An arginine on a strand of the target, with two acidic residues nearby, marks one end of this site on a GNAT family acetyltransferase from Brevibacterium. The rest is largely aliphatic side chains, serines and accessible backbone. The binder is an antibody Fv. Every structure and binding effect described here is predicted by computation, not measured.

Target sequence: MLRPFLAQTVNWSIDSPPLSDAQIAADDVLAGYLDGWGRPGDTGVVILDEEEQAVGAAWVRLPHDGWRGLGWAGDQIPELRIAVDPAAQGNGYGTHLLRAVLDLLRLSGRGSVSLAVHELNTAGEFFAANGFVIAGREGGADILLRSI

Starting design: VH: DVQLQESGPSLVKPSQTLSLTCSVTGDSITNRLWSWIRKFPGNRLEYMGFVVSEEDPFYNPSLKSRISITRDTSKNQYYLDLNSVTTEDTATYYCANPEGEYWGQGTLVTVSA VL: DIVLTQSPATLSVTPGNSVSLSCRASQSVSYLLHWYQQKSHESPRLLIKYVSTLLSGIPSRFSGSGSGTDFTLSINSVETEDFGMYFCQQNYTFIATFGGGTKLEIK

Predicted structure:
């Protein structure tokens, strides 16, 4: 259920050729966001529309087995991925997903969360409005941090 | 509306621990990330570190063995402890948020025998 | 560590004239470069974030430009209240670094 949303987070720009599911699976960094899902610290939510179709997801994962995501800020800091289908955007789903996953992280005793956002990705404004700050940069992505 | 105020001793002897408090009003310290910055004589600024949560501090590597930044959410305060100070730690110490929008007024700490 | 080199160290100017202050990074900091003003006996004040975005309440005579390794703070028609120290800061790395500062003083 989460793989289509992982692809959306990877293929955020319509101006770039999209990566296929096979290309994502072959990239150890991108694949690691979901490979072997069910590890300690893995938590995710999906949001359904009125027809019970998944229109968005948010999930977190800790670094594991030598894996680090694009938004790595420390080995004890879970990294977030979040996406809402383009047709469903503008309905508050992103905010609801974020609040839900942050509540799950707080209940599990986590004090912070990170994510990667490309500097040209306008989703960065959504995260800034929701308490994330830019703390650094790696490759083409800004690394954002939030207190929980 | 957010205000920060440093407090602590103005004089510390070499080898002692420098301990400072930042009191925050106008917002909960759990809503933001908080940092310590110092300005040496000669106008050099040094970013000492910030804390996201009690388990997730980020320290300047040059200070990593000596620095601790902690917080007390019930008092809406966060703290700097700098161990084993020398005269080279004489500086004005500021608390601030990492984005730099809110700063305390600063407190001069002199390390002298 | 990313070193930010500010030049000149001191800049003397007659009020009404325009000036430019330089900040050069030892490696690219992308757009993650910010400018602060610090007047005597005051705390630093953020003027410009992300190269060119003025904070609310900052006069429009201040502007920023640049990218990567070379950045400029410009002040059109310097006013007497503008004298003081100016610092650049990067947060490309988690632990930020500051430039050595430029002192803007009356000529």
């Amino acid at each position: 259920m989460l793989r289509p949303f992982l692809a959306q987070t990877v293929n955020w720009s319509i101006d770039s050729p999209p990566l296929s599911d096979a290309q994502i699976a072959a990239d150890d960094v991108l694949a690691g966001y979901l490979d072997g899902w069910g590890r300690p610290g893995d938590t995710g939510v999906v949001i359904l529309d009125e027809e019970e179709q998944a229109v968005g997801a948010a999930w977190v994962r800790l670094p594991h087995d030598g894996w680090r995501g694009l938004g790595w800020a420390g080995d004890q800091i879970p990294e977030l991925r979040i996406a809402v289908d383009p047709a469903a955007q503008g309905n508050g789903y992103g905010t609801h997903l974020l609040r839900a996953v942050l509540d799950l992280l707080r209940l599990s005793g986590r004090g912070s969360v990170s994510l990667a956002v490309h500097e040209l990705n306008t989703a960065g404004e959504f995260f800034a409005a929701n308490g994330f700050v830019i703390a650094g940069r790696e490759g083409g992505a800004d690394i954002l941090l939030r207190s929980i | 509306d957010v205000q920060l105020q440093e407090s602590g001793p103005s004089l510390v002897k070499p080898s002692q621990t420098l301990s400072l408090t930042c009191s925050v009003t106008g917002d909960s310290i759990t809503n933001r990330l908080w940092s310590w910055i110092r300005k040496f004589p000669g106008n050099r600024l040094e970013y000492m570190g910030f804390v996201v949560s009690e388990e997730d501090p980020f320290y300047n590597p040059s200070l990593k063995s000596r620095i601790s930044i902690t917080r007390d959410t019930s008092k809406n305060q966060y703290y700097l402890d700098l161990n084993s100070v020398t005269t080279e730690d004489t500086a004005t110490y500021y608390c601030a948020n990492p984005e730099g929008e809110y700063w305390g007024q600063g407190t001069l700490v002199t390390v002298s025998a | 560590d990313i070193v930010l080199t500010q030049s000149p160290a001191t800049l003397s100017v007659t009020p009404g004239n325009s000036v430019s202050l330089s900040c050069r990074a030892s490696q690219s900091v992308s757009y993650l470069l910010h400018w602060y003003q610090q007047k005597s006996h005051e705390s630093p004040r953020l003027l410009i974030k992300y190269v060119s975005t003025l904070l609310s309440g900052i006069p429009s005579r201040f502007s920023g430009s640049g990218s990567g390794t070379d950045f400029t703070l410009s002040i059109n028609s310097v006013e007497t209240e503008d004298f003081g120290m100016y610092f650049c800061q990067q947060n490309y790395t988690f632990i930020a670094t500051f430039g050595g500062g430029t002192k803007l003083e009356i000529k």

Numbering runs sequentially along each chain. Binder residues carry VH or VL, and unlabelled residues are the target's. Initially, VL surrounds that arginine, Arg137, and covers Ile134 and Ala135, while VH lies over Ile77, Ser112, Leu145 and Ser147. Each candidate is built from and compared with the working design, the best so far.

The first candidate, VL Tyr92 to Phe with VL Thr93 to Arg, ranks higher and becomes the working design. VL Phe92 keeps both the packing against Arg137 and the hydrogen bond between their backbones, so the hydroxyl appears dispensable. VL Thr93 only grazes Ala135, whereas the longer arginine hydrogen-bonds to the Arg137 backbone and forms a salt bridge with Glu138. These bonds may explain the gain, though neither mutation is tested alone.

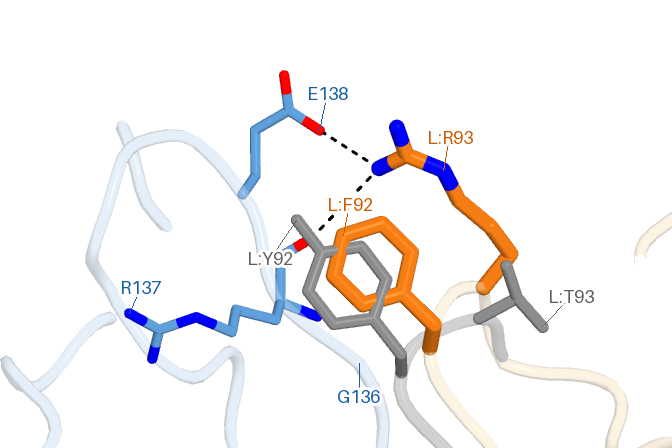
VL Tyr92 to Phe and VL Thr93 to Arg beside Arg137 and Glu138, with old side chains gray, new ones orange and target residues blue. Only one of the repeated predictions is pictured each time, with dashes for its possible hydrogen bonds; the text follows the consensus of the predictions, so the two can differ.

Changing VH Ser53 to Gln and VL Tyr31 to Ala is predicted to diminish binding greatly, and neither is kept. The glutamine adds a hydrogen bond to the Gly111 backbone. Alanine, however, cannot replace a tyrosine that rests against Glu119, Arg137 and Asp142 and hydrogen-bonds to Asp142, and that loss is the likelier cause.

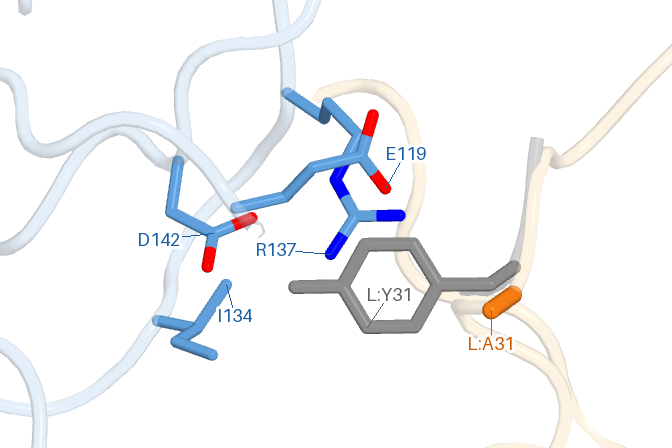
VL Tyr31 to Ala, with Glu119, Arg137 and Asp142.

With VH Glu55 to Arg and VL Arg93 to Gln, the candidate ranks far lower and is dropped. Glutamine lacks the charge for the Glu138 salt bridge, and the original VH glutamate only brushes Gln76 and Gly109. The complex cannot be modelled reliably, so there are no new contacts to explain the fall.

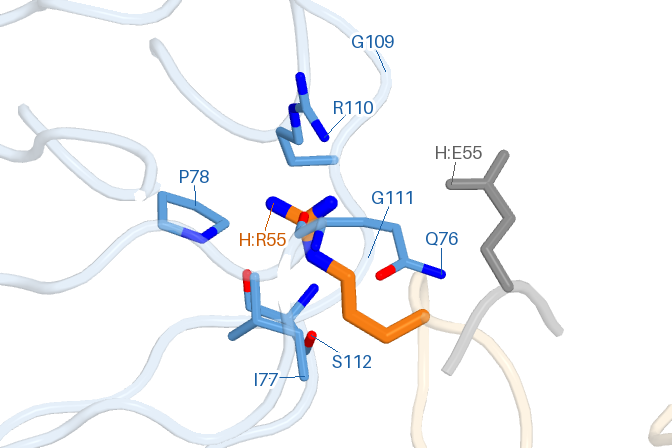
VH Glu55 to Arg, laid onto the earlier design's pose near Gln76, Gly109 and Arg110.

The next candidate combines VH Glu55 to Arg, VH Pro98 to Phe, VL Val51 to Ala and VL Leu55 to Glu. Predicted affinity rises, and all four carry forward. VH Arg55 now lies against Gly109 and hydrogen-bonds to its backbone, so this arginine is not harmful in every setting. VH Phe98 covers Val133 and Ala135, a hydrophobic patch suited to a ring, where proline makes no lasting contact. Neither VL position engages the target before or after. The VH pair is the more plausible source of the gain, but the contributions are not separated.

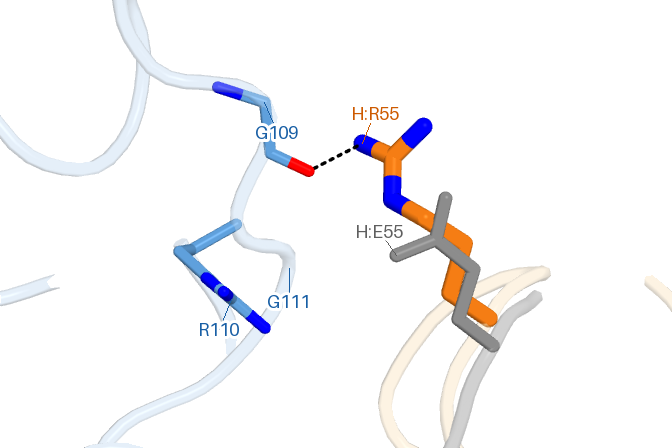
VH Glu55 to Arg beside Gly109, Arg110 and Gly111.

VH Pro57 to Thr with VL Ser30 to Asp is expected to enhance affinity, and both join the working design. At VL position 30, a hydrogen bond to Arg137 becomes a salt bridge while the packing remains. VH position 57 has no stable target contact in either form. Charge pairing is the natural inference, although replacing a proline could also affect the loop indirectly.

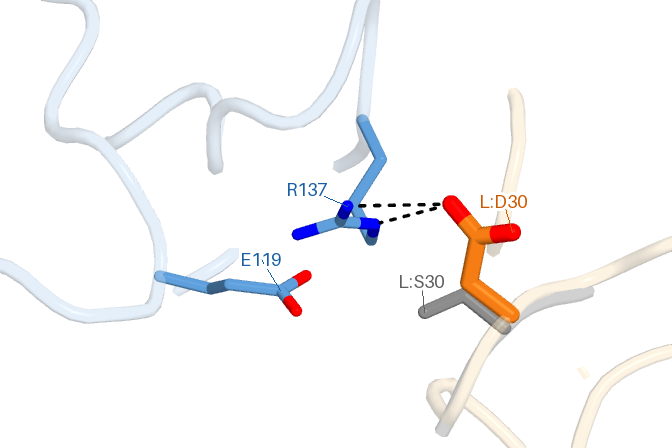
VL Ser30 to Asp, with Glu119 and Arg137.

When VH Glu99 to Val, VL Asp30 to Glu, VL Tyr31 to Gly and VL Phe94 to Trp are made together, predicted affinity falls and the working design stands. Glycine gives up the tyrosine's packing and its bond to Asp142. VL Glu30 keeps the salt bridge but brings its charge close to Glu119. Tryptophan still covers Ala73, Ala135 and Ile143, yet loses the backbone hydrogen bond with Ala135. Valine preserves the Val133 contact, so the visible costs lie mainly in VL.

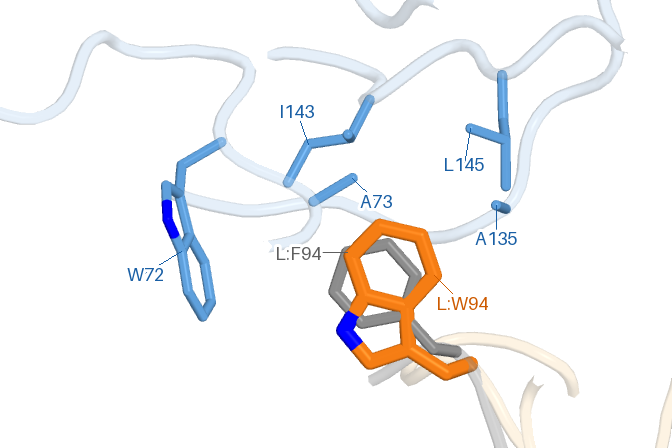
VL Phe94 to Trp among Ala73, Ala135 and Ile143.

A candidate carrying VH Phe50 to Leu, VL Asp30 to Gly, VL Leu32 to Glu and VL Tyr50 to Asn is predicted to be severely damaging and is discarded. The smaller replacements for the two rings lose Leu145 on the VH side and Ile134 on the VL side, and glycine loses Arg137. VL Glu32 forms its own salt bridge to Arg137, but sits near the like-charged Asp142 and gives up leucine's packing on Ile134, Gly136 and Arg137. A relocated salt bridge apparently cannot repay so much lost surface.

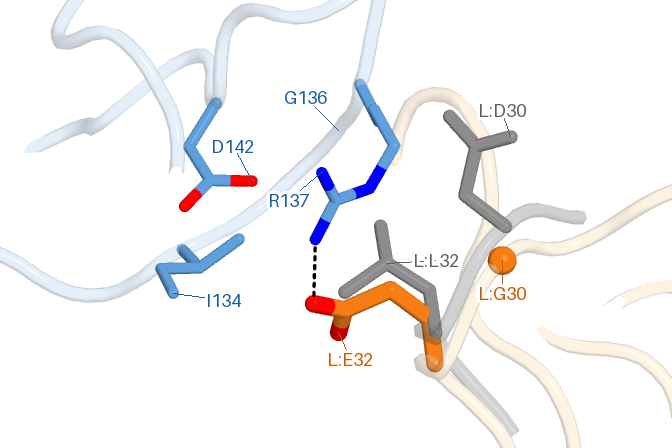
VL Leu32 to Glu and VL Asp30 to Gly, with Ile134, Arg137 and Asp142.

VH Ser53 to Ala and VH Phe58 to Tyr are predicted to be tolerated, ranking about level, and are not adopted. Alanine rests on Gly111 as serine does. Tyrosine keeps Leu145 and trades packing against Ala73 and Ile77 for a hydrogen bond to the Ala73 backbone, seemingly an even exchange.

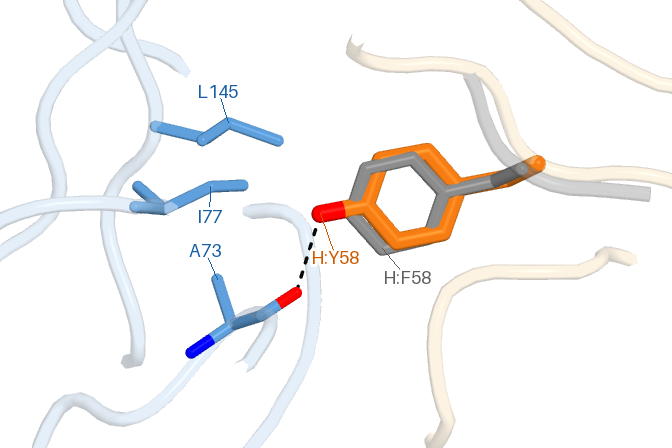
VH Phe58 to Tyr beside Ala73, Ile77 and Leu145.

Mutating VH Thr30 to Leu and VH Arg55 to Trp leaves predicted affinity about the same, so the working design is unchanged. Hydrogen bonds to Ser147 and the Gly109 backbone disappear, and both new side chains merely skim the target. This suggests that those bonds contribute little.

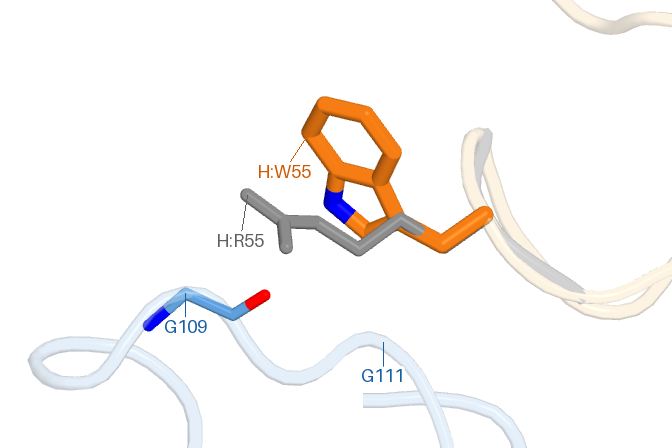
VH Arg55 to Trp, with Gly109 and Gly111.

The combination of VH Ser53 to Ala, VL Asp30 to Gln, VL Asn91 to Trp and VL Arg93 to Leu ranks lower and is set aside. Glutamine reduces the Arg137 salt bridge to a hydrogen bond. Tryptophan contacts Ala135 but forfeits asparagine's bond to the Ile134 backbone, and VH Arg55 also loses its bond to Gly109. These polar losses may add up. VL Arg93 has little to lose, since in the current working design it no longer pairs with Glu138 and only grazes Ala135.

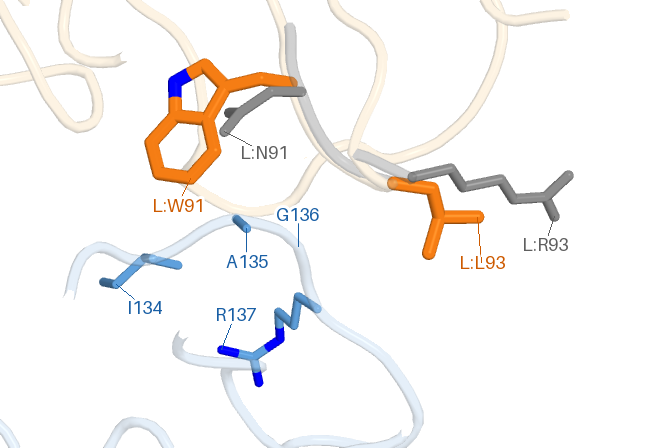
VL Asn91 to Trp and VL Arg93 to Leu along Ile134 to Arg137.

VH Thr30 to His with VH Phe98 to Ile is predicted to be neutral and is not carried forward. Histidine exchanges the Ser147 bond for packing on Ile148 and a hydrogen bond to its backbone. Isoleucine keeps Val133 but misses Ala135, so a smaller hydrophobic residue may suffice, unless the histidine is compensating.

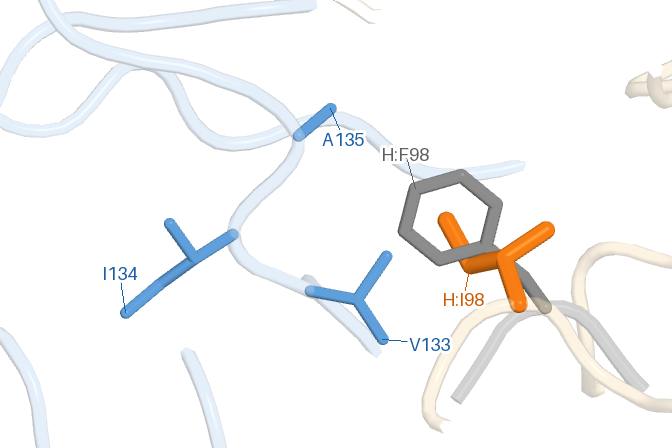
VH Phe98 to Ile beside Val133, Ile134 and Ala135.

Within CDR-H2, VH Ser53 to Gln, VH Arg55 to Asn, VH Asp56 to His and VH Phe58 to Trp are expected to reduce affinity sharply, and none is retained. Histidine keeps Ile77 but loses both packing and a hydrogen bond at Ser112. Tryptophan loses Ala73, asparagine loses Gly109, and the unchanged VH Phe50 comes off Leu145. Glutamine again bonds to the Gly111 backbone. The bulkier rings may keep this loop from seating closely.

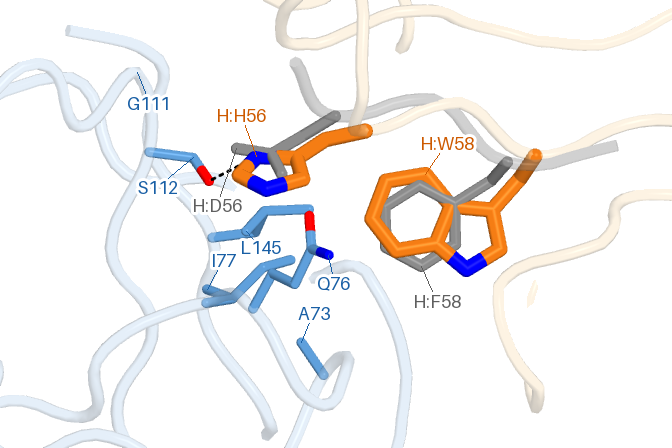
VH Asp56 to His and VH Phe58 to Trp, with Ala73, Ile77, Ser112 and Leu145.

After VL Asp30 to Ser, VL Asn91 to His, VL Phe92 to Tyr and VL Arg93 to Gln, predicted affinity holds about steady, and the working design stays. Serine hydrogen-bonds to both Glu119 and Arg137, perhaps offsetting the lost salt bridge, and tyrosine preserves the backbone pairing with Arg137. Histidine drops the Ile134 bond and VL Phe94 its Ala135 bond, so neither appears essential. VL Gln93, earlier part of a much lower-ranked pair, is accommodated here, where there is no Glu138 salt bridge to lose.

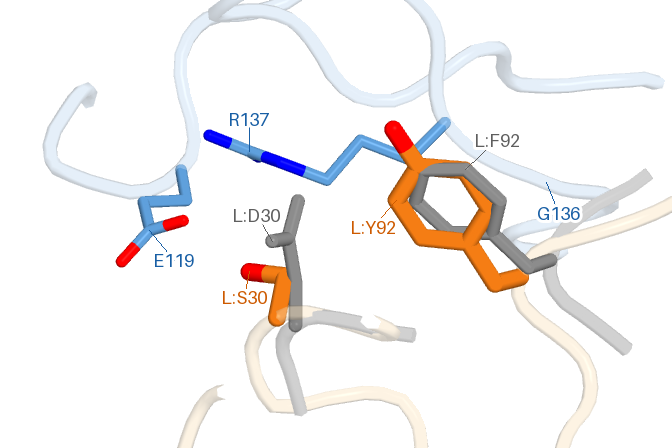
VL Phe92 to Tyr and VL Asp30 to Ser near Glu119, Gly136 and Arg137.

Together, VH Leu33 to Lys, VL Tyr31 to Arg, VL Leu32 to Gly and VL Asn91 to Asp rank far lower and are rejected. No dependable arrangement of the complex emerges, so any explanation is tentative. The mutations put a charge where leucine meets Leu145, remove two side chains that flank Arg137, and make the partner of the Ile134 backbone acidic.

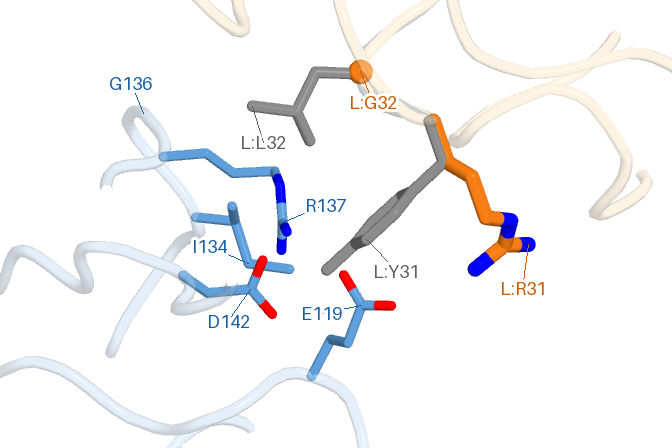
VL Tyr31 to Arg and VL Leu32 to Gly, laid onto the earlier design's pose near Ile134, Arg137 and Asp142.

A candidate with VH Glu99 to Thr, VL Asp30 to Arg, VL Leu32 to Asp and VL Phe92 to Leu is predicted to diminish binding and is not kept. VL Arg30 forms salt bridges with Glu119 and Asp142 but places positive charge beside Arg137. VL Asp32 loses leucine's packing, while the bonds from VL Tyr31 to Asp142 and from VL Asn91 to Ile134 vanish. The other two mutations retain their contacts, which points to CDR-L1 as the probable cause.

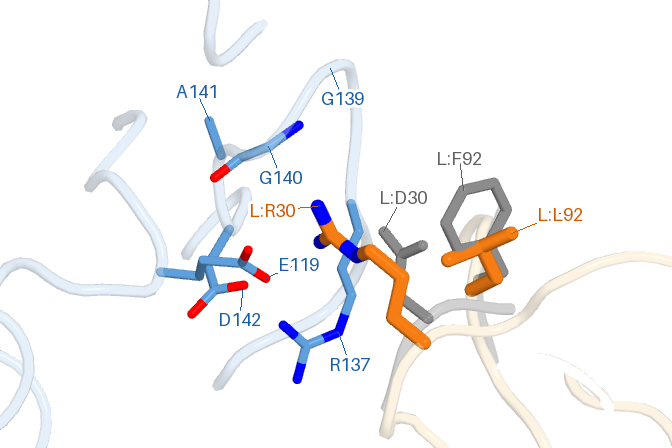
VL Asp30 to Arg and VL Phe92 to Leu, with Glu119, Arg137 and Asp142.

Pairing VL Asp30 to Arg with VL Tyr50 to Arg lowers predicted affinity, leaving the working design in place. VL Arg30 again pairs with Glu119 at the price of a like charge near Arg137. VL Arg50 scarcely reaches Ile134, which the tyrosine ring covers. Repulsion, lost hydrophobic contact or both could be responsible.

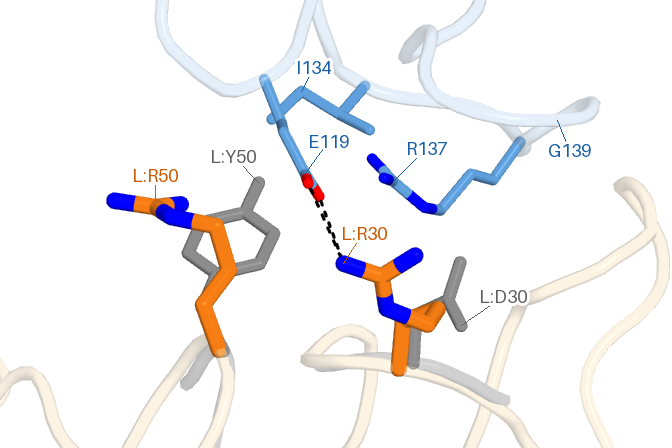
VL Asp30 to Arg and VL Tyr50 to Arg, with Glu119, Ile134 and Arg137.

VL Asp30 to Glu with VL Leu32 to His ranks lower and is not adopted. Glutamate holds the Arg137 salt bridge, but its extra length again brings it near Glu119. Histidine contacts Arg137 and hydrogen-bonds to Asp142, yet gives up Ile134 and Gly136, and VL Asn91 loses its Ile134 bond. The new polar contact seems a poor substitute for leucine's fit against the strand.

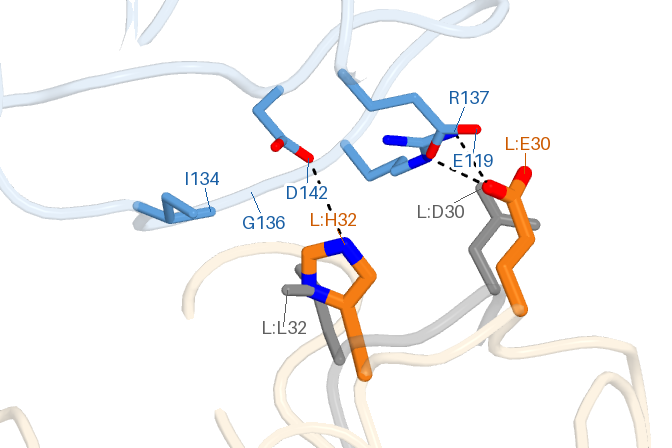
VL Leu32 to His and VL Asp30 to Glu among Glu119, Ile134, Arg137 and Asp142.

The best design overall is the fifth candidate, which ranks far higher than the start and has a confidently predicted interface. It carries VH Glu55 to Arg, VH Pro57 to Thr, VH Pro98 to Phe, VL Ser30 to Asp, VL Val51 to Ala, VL Leu55 to Glu, VL Tyr92 to Phe and VL Thr93 to Arg.

Final design: VH: DVQLQESGPSLVKPSQTLSLTCSVTGDSITNRLWSWIRKFPGNRLEYMGFVVSERDTFYNPSLKSRISITRDTSKNQYYLDLNSVTTEDTATYYCANFEGEYWGQGTLVTVSA VL: DIVLTQSPATLSVTPGNSVSLSCRASQSVDYLLHWYQQKSHESPRLLIKYASTLESGIPSRFSGSGSGTDFTLSINSVETEDFGMYFCQQNFRFIATFGGGTKLEIK

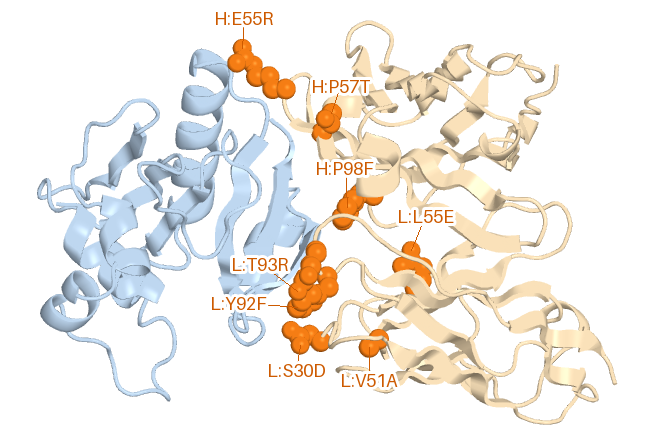
The whole final complex, with the target pale blue, the binder pale orange and side chains that differ from the start as orange spheres.

The predictions favor a binder that surrounds Arg137 while respecting its acidic neighbours. That means a short acidic or polar residue at VL position 30, aspartate or serine, with VL Tyr31 reaching Asp142 and VL Leu32 lying across Ile134 and Gly136. VL position 92 bonds through its backbone and accepts phenylalanine or tyrosine. Along the strands, the predictions favor hydrophobic cover: VL Tyr50 on Ile134, VL Phe94 on Ala135 and Ile143, phenylalanine or isoleucine at VH position 98 on Val133, and VH Phe50 with phenylalanine or tyrosine at VH position 58 on Leu145. VH Asp56 supplies a compact polar partner for Ser112, while VH positions 30 and 55 allow more variety.

Because mutations are always tested in groups, the cautions are inferences. The predictions disfavor glutamate or arginine at VL position 30, replacing VL Tyr31, polar residues or glycine in place of VL Leu32, removing the rings over Ile134 and Leu145, and adding bulk at VH positions 56 and 58 together.